Scientist: How does a binder grip a patch of small, greasy side chains bordered by both acidic and basic ones? That is the problem at this site on the bacterial conjugal transfer protein TrbM.

The target: MKNTVITAVLLCAFAAGTAHAEEKADPNDPCVMVLCLAGKLDGSSPVECDPMYKSFMSIRKKNKHGFLPNHTADARKKKLNECPAADAGTVNKIISSFGRLKSF

The starting nanobody: QVQLQESGGGLVQAGGSLRLSCAASGSNSRIVVAGWYRQAPGKQRELVAVIYDDDPGYADSVKGRFTISRDNAKNTVYLQMDSLRPEDTAVYYCNAIVKGSSSGFYWGQGTQVTVSS

The two are predicted to dock like this:
Amino acid sequence: MKNTVITAVLLCAFAAGTAHAEEKADPNDPCVMVLCLAGKLDGSSPVECDPMYKSFMSIRKKNKHGFLPNHTADARKKKLNECPAADAGTVNKIISSFGRLKSF
Amino acid sequence: QVQLQESGGGLVQAGGSLRLSCAASGSNSRIVVAGWYRQAPGKQRELVAVIYDDDPGYADSVKGRFTISRDNAKNTVYLQMDSLRPEDTAVYYCNAIVKGSSSGFYWGQGTQVTVSS
Repeated sequence: MKNTVITAVLLCAFAAGTAHAEEKADPNDPCVMVLCLAGKLDGSSPVECDPMYKSFMSIRKKNKHGFLPNHTADARKKKLNECPAADAGTVNKIISSFGRLKSF
Repeated sequence: QVQLQESGGGLVQAGGSLRLSCAASGSNSRIVVAGWYRQAPGKQRELVAVIYDDDPGYADSVKGRFTISRDNAKNTVYLQMDSLRPEDTAVYYCNAIVKGSSSGFYWGQGTQVTVSS
């Protein structure tokens, strides 16, 4: 079983004897975002991915007339493509399903 | 409880090959999406390969040299690493979404790959 990583703030009392592997992924990391959204395509939405879903949905384009679904999808696609390993087919599936949504 | 168990790391000369394995434990579980990250000392970790369904993706630095694959019967993801270079030296971590009675997002413990020149 992996010894959990405790933040540096917590180390003073209990000495974190473990590697500082990420307990929580950066919600803005495009690579973790791709992984989480790919899982959601398959109906798997672990709670650890909730921050990544929120980060993805927070990418929105609008004008004086309201929400712009196609511009939003383009911006979300650009964000996912910041992940160098992201497969274009997987990104396209994600954007086709979720790119124009206001919420999940 | 699901765990990801990595294996296959080690020391290899430049130009050599290694195959990493990441097996998901737990009855009634299956890997839905998986990736291989690596982290060299003093560097940010990076996703080098990802697989969802039959669609692999690779970072440019490993394209043509690394191959990600999966064996659903063994609930295992592999990273075949060919034409290894010293700059591939890192701790490699698998990371996966695994569906069981509930879905989870898991990391392996890490396996060291060292490529000598």

Colleague: All structures and binding effects here are computed estimates, untested by experiment. Numbering runs sequentially along each chain, without an antibody scheme. Initially, binder Val33, Tyr37 and Val50 gather around target Leu35. Binder Tyr52 meets target Ala38, Leu41 and Thr90, while Phe105, in CDR3, covers target Val32, Cys36, Pro46, Glu48 and Cys49. Each design edits the template, the best nanobody so far.

Scientist: How would you categorise p.Tyr58Asn/p.Lys99Val/p.Gly104Thr?

Colleague: Strongly affinity-reducing, by prediction. Tyr58 in CDR2 makes a backbone hydrogen bond with target Ala85, which Asn58 only grazes. Val99 and Thr104 remain peripheral, and binder Phe105 loses target Cys36 and Cys49, suggesting poorer seating.

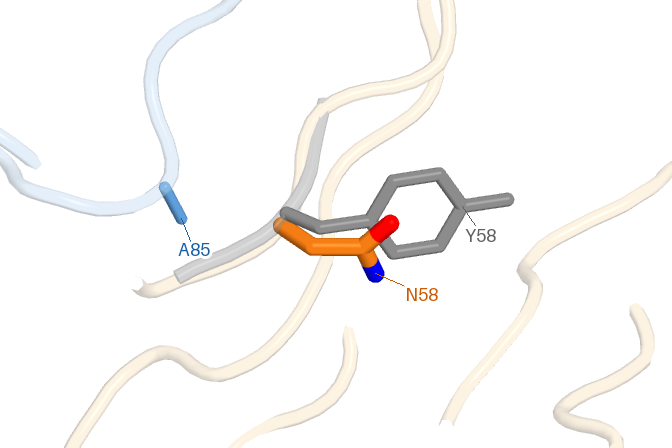
The p.Tyr58Asn edit beside target Ala85, with the old side chain gray, the new orange and the target blue. Throughout, dashed lines are the polar contacts of just the one model drawn; the text counts only contacts that most of the models share.

Scientist: After p.Arg30Leu/p.Gly104His/p.Phe105Gly, does binding go down?

Colleague: Yes, predicted binding falls steeply, and no reliable pose emerges. Binder Arg30 and Gly104 contribute little contact, so removing the broad hydrophobic ring at 105 is the likeliest cause, though it is not isolated.

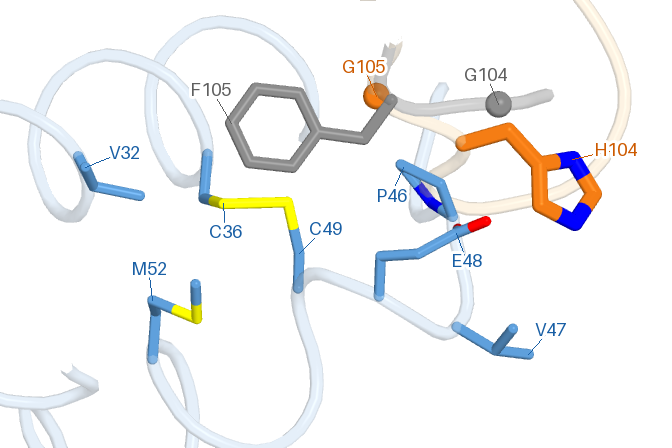
The p.Gly104His/p.Phe105Gly edits overlaid on the template's pose, near target Val32, Cys36 and Pro46.

Scientist: Is p.Tyr52Ser/p.Gly57Ile/p.Tyr58Phe favourable or unfavourable?

Colleague: Very unfavourable in the prediction, with placement uncertain. Serine is probably too short to replace the CDR2 ring against target Ala38 and Leu41, and Ile57 adds bulk where glycine skims target Ala85 and Asp87.

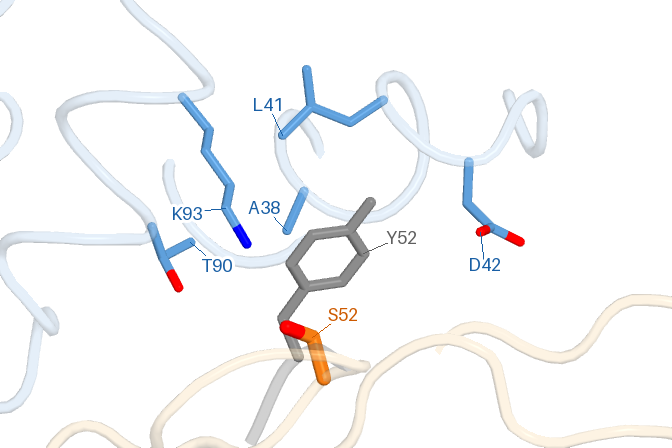
The p.Tyr52Ser edit overlaid on the template's pose, near target Ala38, Leu41 and Thr90.

Scientist: Does p.Arg30His/p.Ile97Met bind more tightly than the template?

Colleague: No, it is expected to bind far less tightly. His30 in CDR1 drops a faint contact with target Asp42. Met97 in CDR3 keeps target Pro46 and trades Cys36 for Gly39 and Ser44, while binder Ser103 loses Pro46. These exchanges don't readily explain so large a fall.

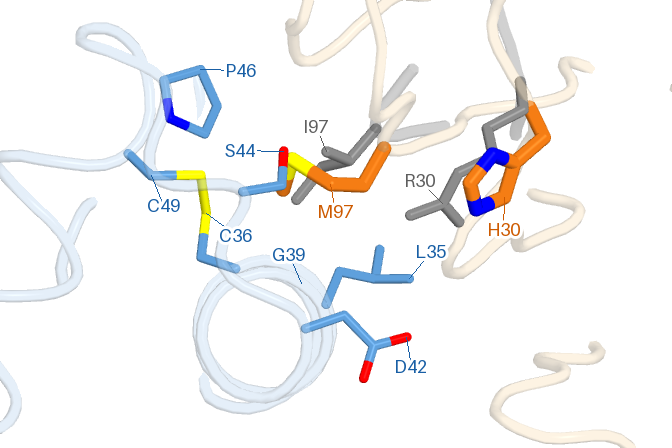
The p.Arg30His/p.Ile97Met edits near target Gly39, Asp42 and Pro46.

Scientist: Where does p.Val50Phe/p.Asn95Gly belong?

Colleague: Among the sharply affinity-reducing predictions. Phe50 reaches beyond target Leu35 to Val34 and Thr90, and Gly95 gives up a slight touch on Leu35. But the bond to target Ala85 disappears, and binder Ser103 and Phe105 both leave target Pro46. The larger ring may prop the surfaces apart.

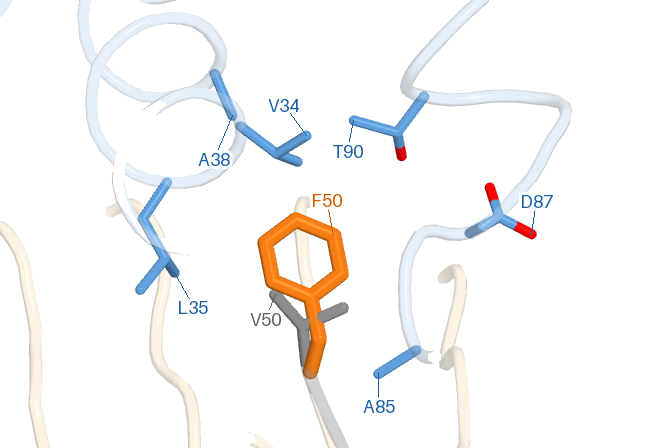
The p.Val50Phe edit among target Val34, Leu35 and Thr90.

Scientist: Does binding drop with p.Val33Met/p.Ile97Met?

Colleague: Yes, drastically in the model, which finds no dependable arrangement. Binder Val33 fits against target Leu35 and Ala38, and Ile97 against Cys36 and Pro46. Longer, flexible methionines may suit these close contacts poorly.

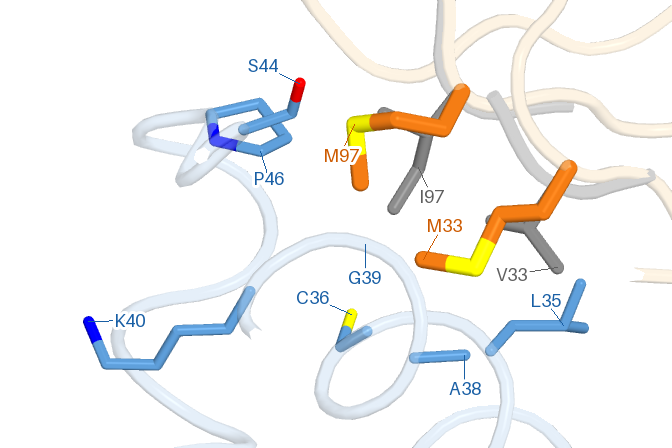
The p.Val33Met/p.Ile97Met edits overlaid on the template's pose, near target Leu35, Ala38 and Pro46.

Scientist: Does p.Ser29Phe/p.Val33Met help or hurt?

Colleague: It is predicted to hurt greatly, again leaving the pose unresolved. Binder Ser29 has no stable contact to lose, so suspicion falls on Met33 crowding the target helix, although Phe29 could also disturb CDR1.

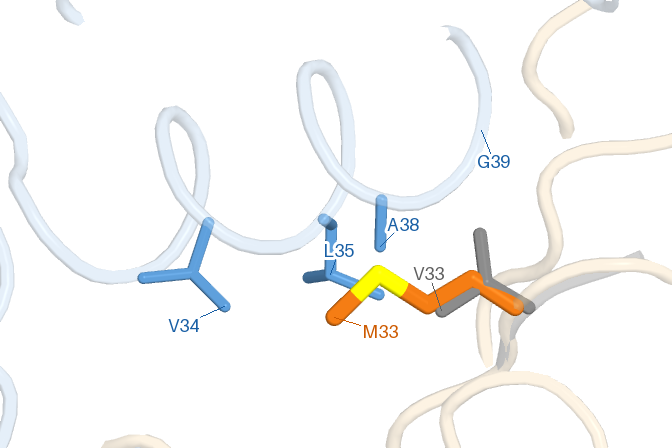
The p.Val33Met edit overlaid on the template's pose, near target Leu35 and Ala38.

Scientist: Is p.Val32Gly/p.Ser103His a tighter binder?

Colleague: No, a much weaker one, as modelled. His103 adds target Ser45 to Ser44 and Pro46, and binder Lys99 gains a salt bridge to target Asp42. However, Gly32 loses valine's packing on Asp42, and the Ala85 bond goes. Glycine may leave CDR1 too loose.

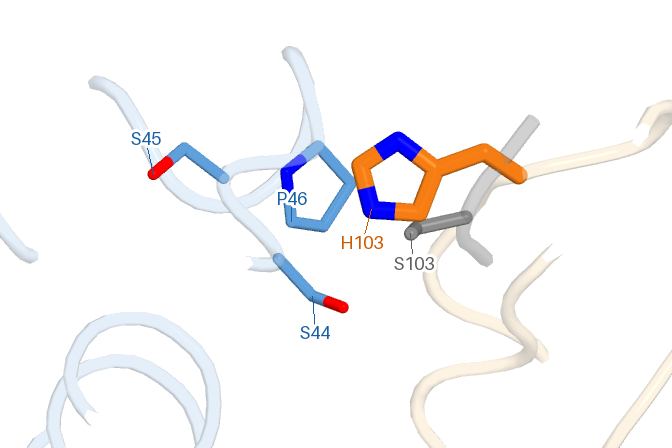
The p.Ser103His edit beside target Ser44, Ser45 and Pro46.

Scientist: What category fits p.Arg30Tyr/p.Val33Arg/p.Tyr52Ser?

Colleague: Heavily affinity-reducing, by computation, with no trustworthy pose. Arg33 brings a long, charged side chain to a position facing nonpolar target Leu35 and Ala38, while Ser52 removes the neighbouring ring. Either could spoil the fit.

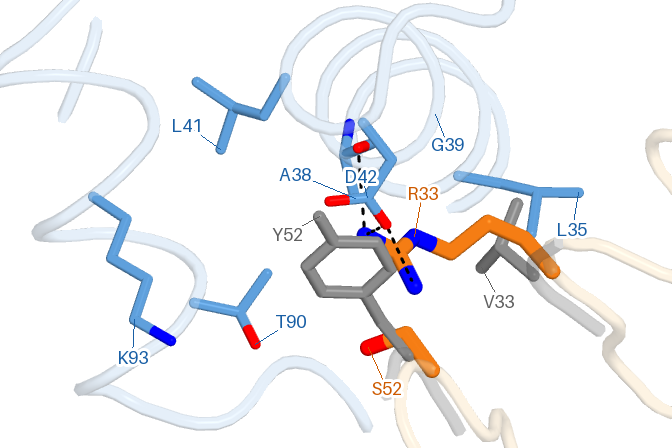
The p.Val33Arg/p.Tyr52Ser edits near target Leu35, Ala38 and Leu41.

Scientist: With p.Val50Tyr/p.Tyr52Val/p.Phe105Val, is binding lower?

Colleague: Yes, predicted binding is far lower, and the nanobody sits differently. Tyr50 meets target Ala38 instead of Leu35, Val52 moves to target Gly39, Ser44 and Pro46, and Val105 packs only against target Ala25 and Val32. The original fit apparently depends on where the large side chains sit.

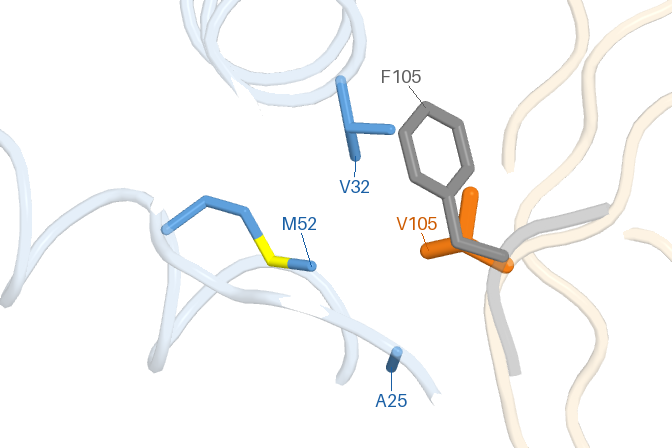
The p.Phe105Val edit near target Ala25, Val32 and Met52, with the old binder overlaid on the new pose.

Scientist: Is p.Tyr52Phe/p.Ser103Thr favourable?

Colleague: Favourable, the prediction says, and it becomes the template. Phe52 keeps target Ala38, Leu41 and Thr90, so the hydroxyl looks dispensable. Thr103 keeps target Ser44 and Pro46, although binder Ile97 loses Cys36. Both edits add hydrophobic character with little change in shape, which may help, but neither can be credited alone. In this template, binder Arg30 forms a salt bridge with target Asp42, and binder Asp53 with target Lys93.

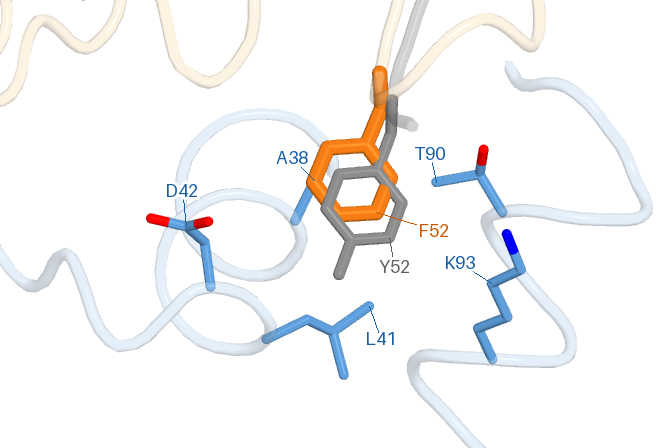
The p.Tyr52Phe edit beside target Ala38, Leu41 and Thr90.

Scientist: Does p.Arg30Asn/p.Phe52Met/p.Thr103Leu hold on more tightly than that?

Colleague: No, far less tightly in the model, and the pose shifts. Asn30 loses the bridge to target Asp42, Met52 loses target Thr90, and Leu103 keeps threonine's partners. Hydrophobicity alone seems insufficient without the right shape and charge.

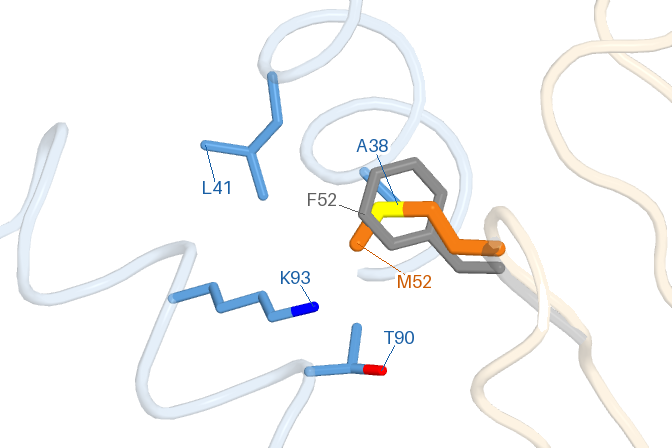
The p.Phe52Met edit near target Ala38, Leu41 and Thr90.

Scientist: How do you classify p.Ile97Pro/p.Gly104Ile/p.Phe105Tyr?

Colleague: As severely affinity-reducing in the prediction, with no settled pose. All three CDR3 positions face target Pro46. Proline constrains the backbone, isoleucine replaces flexible glycine, and tyrosine brings a hydroxyl to a largely nonpolar contact. Their effects can't be separated.

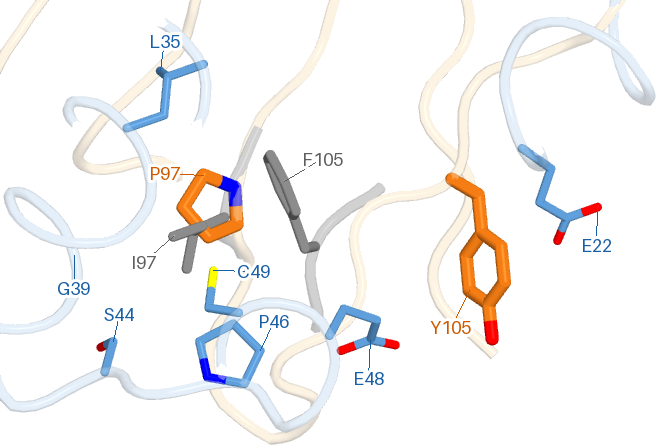
The p.Ile97Pro/p.Phe105Tyr edits overlaid on the template's pose, near target Leu35, Pro46 and Cys49.

Scientist: Does p.Gly57Leu/p.Tyr58Trp bring binding down?

Colleague: Yes, a long way, as computed. Leu57 gains target Thr90, but binder Phe52 loses it, and Trp58 merely brushes target Asp87, without the Ala85 bond. Binder Val33 and Tyr37 also lose target Ala38 and Leu35, respectively. Extra bulk in CDR2 may dislodge the central packing.

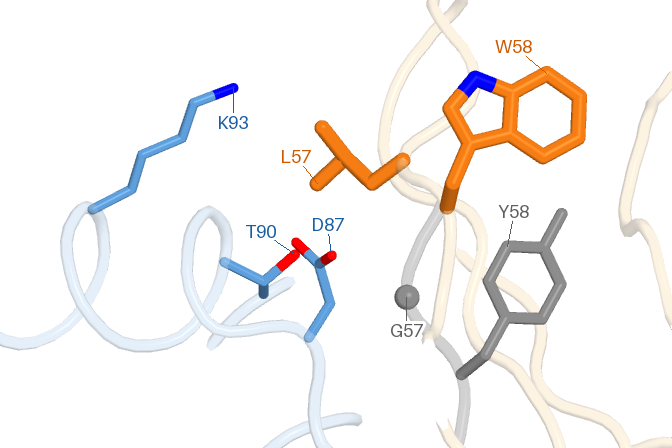
The p.Gly57Leu/p.Tyr58Trp edits near target Asp87 and Thr90, with the old binder overlaid on the new pose.

Scientist: Which way does p.Arg30Gly/p.Asp55His/p.Gly104Asn go?

Colleague: It is modelled as highly unfavourable, with a shifted pose. Gly30 loses the bridge to target Asp42, and Asn104 makes no lasting contact. His55 escapes aspartate's like-charge neighbour, target Asp87, but forfeits its bridge to target Lys93. The Ala85 bond goes too. Those charge pairs may help orient the binder.

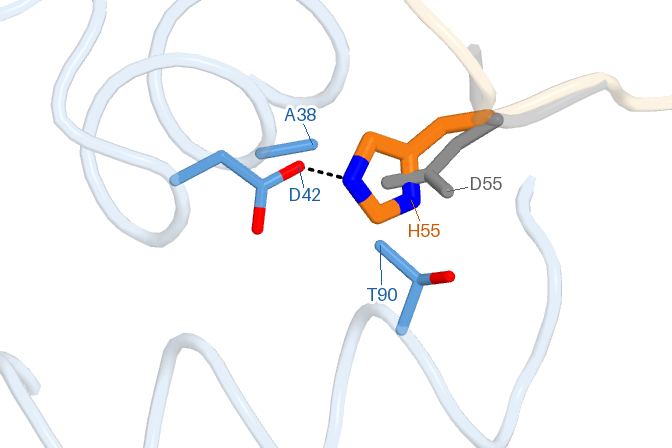
The p.Asp55His edit near target Ala38, Asp42 and Thr90, with the old binder overlaid on the new pose.

Scientist: Is the grip tighter with p.Asp53Gly/p.Tyr58Phe?

Colleague: No, it is predicted to be weaker. Phe58 preserves the backbone bond to target Ala85, while Gly53 loses the bridge to target Lys93. That loss, a more flexible CDR2 or the missing hydroxyl could each contribute.

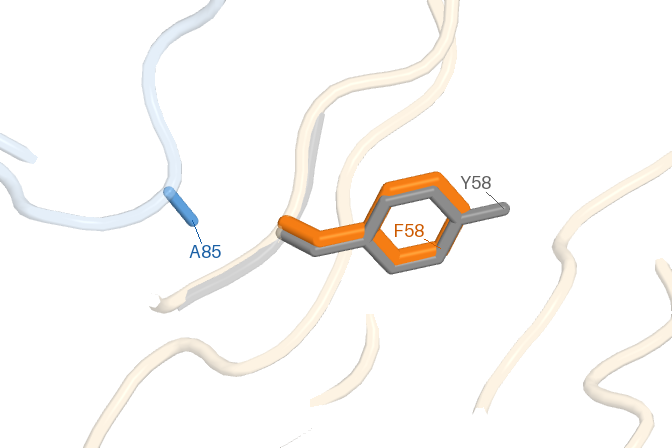
The p.Tyr58Phe edit beside target Ala85.

Scientist: And how would you categorise p.Asp53Ala/p.Pro56Glu/p.Asn95Arg?

Colleague: Affinity-enhancing, by prediction, so it becomes the template. Ala53 also gives up target Lys93, so that particular bridge looks expendable. Glu56, like proline, only skirts target Asp87, and Arg95 grazes target Val32 instead of Leu35. Binder Asp55 gains packing on target Gly89, but the contacts don't clearly explain the improvement.

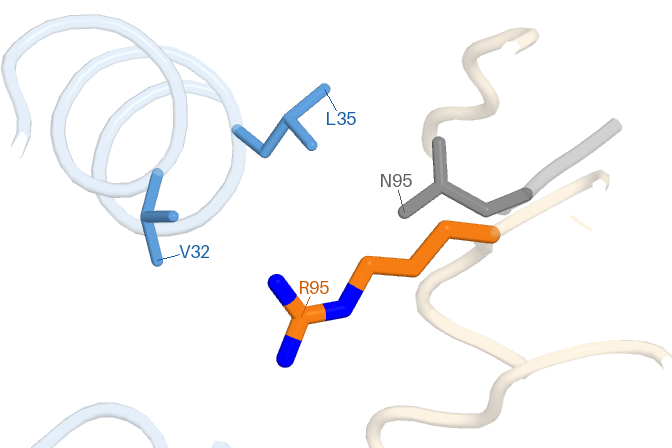
The p.Asn95Arg edit near target Val32 and Leu35.

Scientist: Which design is best overall?

Colleague: That last one, carrying p.Tyr52Phe/p.Asp53Ala/p.Pro56Glu/p.Asn95Arg/p.Ser103Thr. Its interface is modelled with confidence, and its predicted binding is far better than the starting nanobody's.

Its sequence: QVQLQESGGGLVQAGGSLRLSCAASGSNSRIVVAGWYRQAPGKQRELVAVIFADDEGYADSVKGRFTISRDNAKNTVYLQMDSLRPEDTAVYYCRAIVKGSSTGFYWGQGTQVTVSS

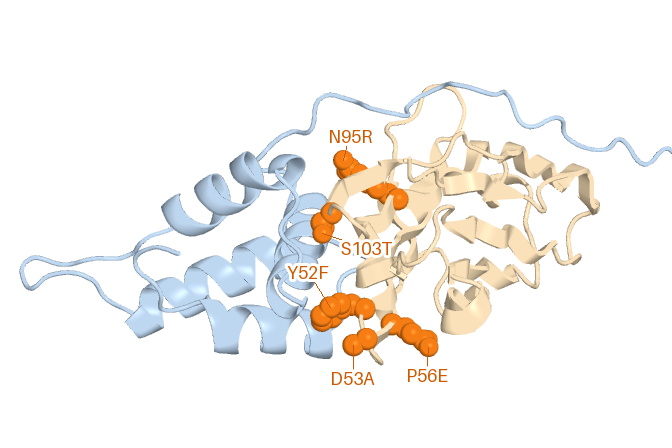
The final complex, with the target pale blue, the binder pale orange and side chains that differ from the start as orange spheres.

Scientist: So what does this target want from a binder?

Colleague: The predictions favour a closely fitted hydrophobic centre. Compact valines at binder positions 33 and 50 join framework Tyr37 around target Leu35, and framework Leu47 covers target Cys31 and Ala85. Binder Phe52 lies against target Ala38 and Leu41, while Phe105 spans the patch from target Val32 to Cys49, with Ile97 and Thr103 sharing target Pro46.

At the rim, they favour binder Arg30 and Val32 by target Asp42, binder Asp55 paired with target Lys93, and binder Tyr58 keeping its backbone bond to target Ala85. They discourage shrinking the rings at binder positions 52 and 105, enlarging 33 or 50, and replacing the glycines at 57 and 104. Because the edits come in groups, these preferences are inferences about each position.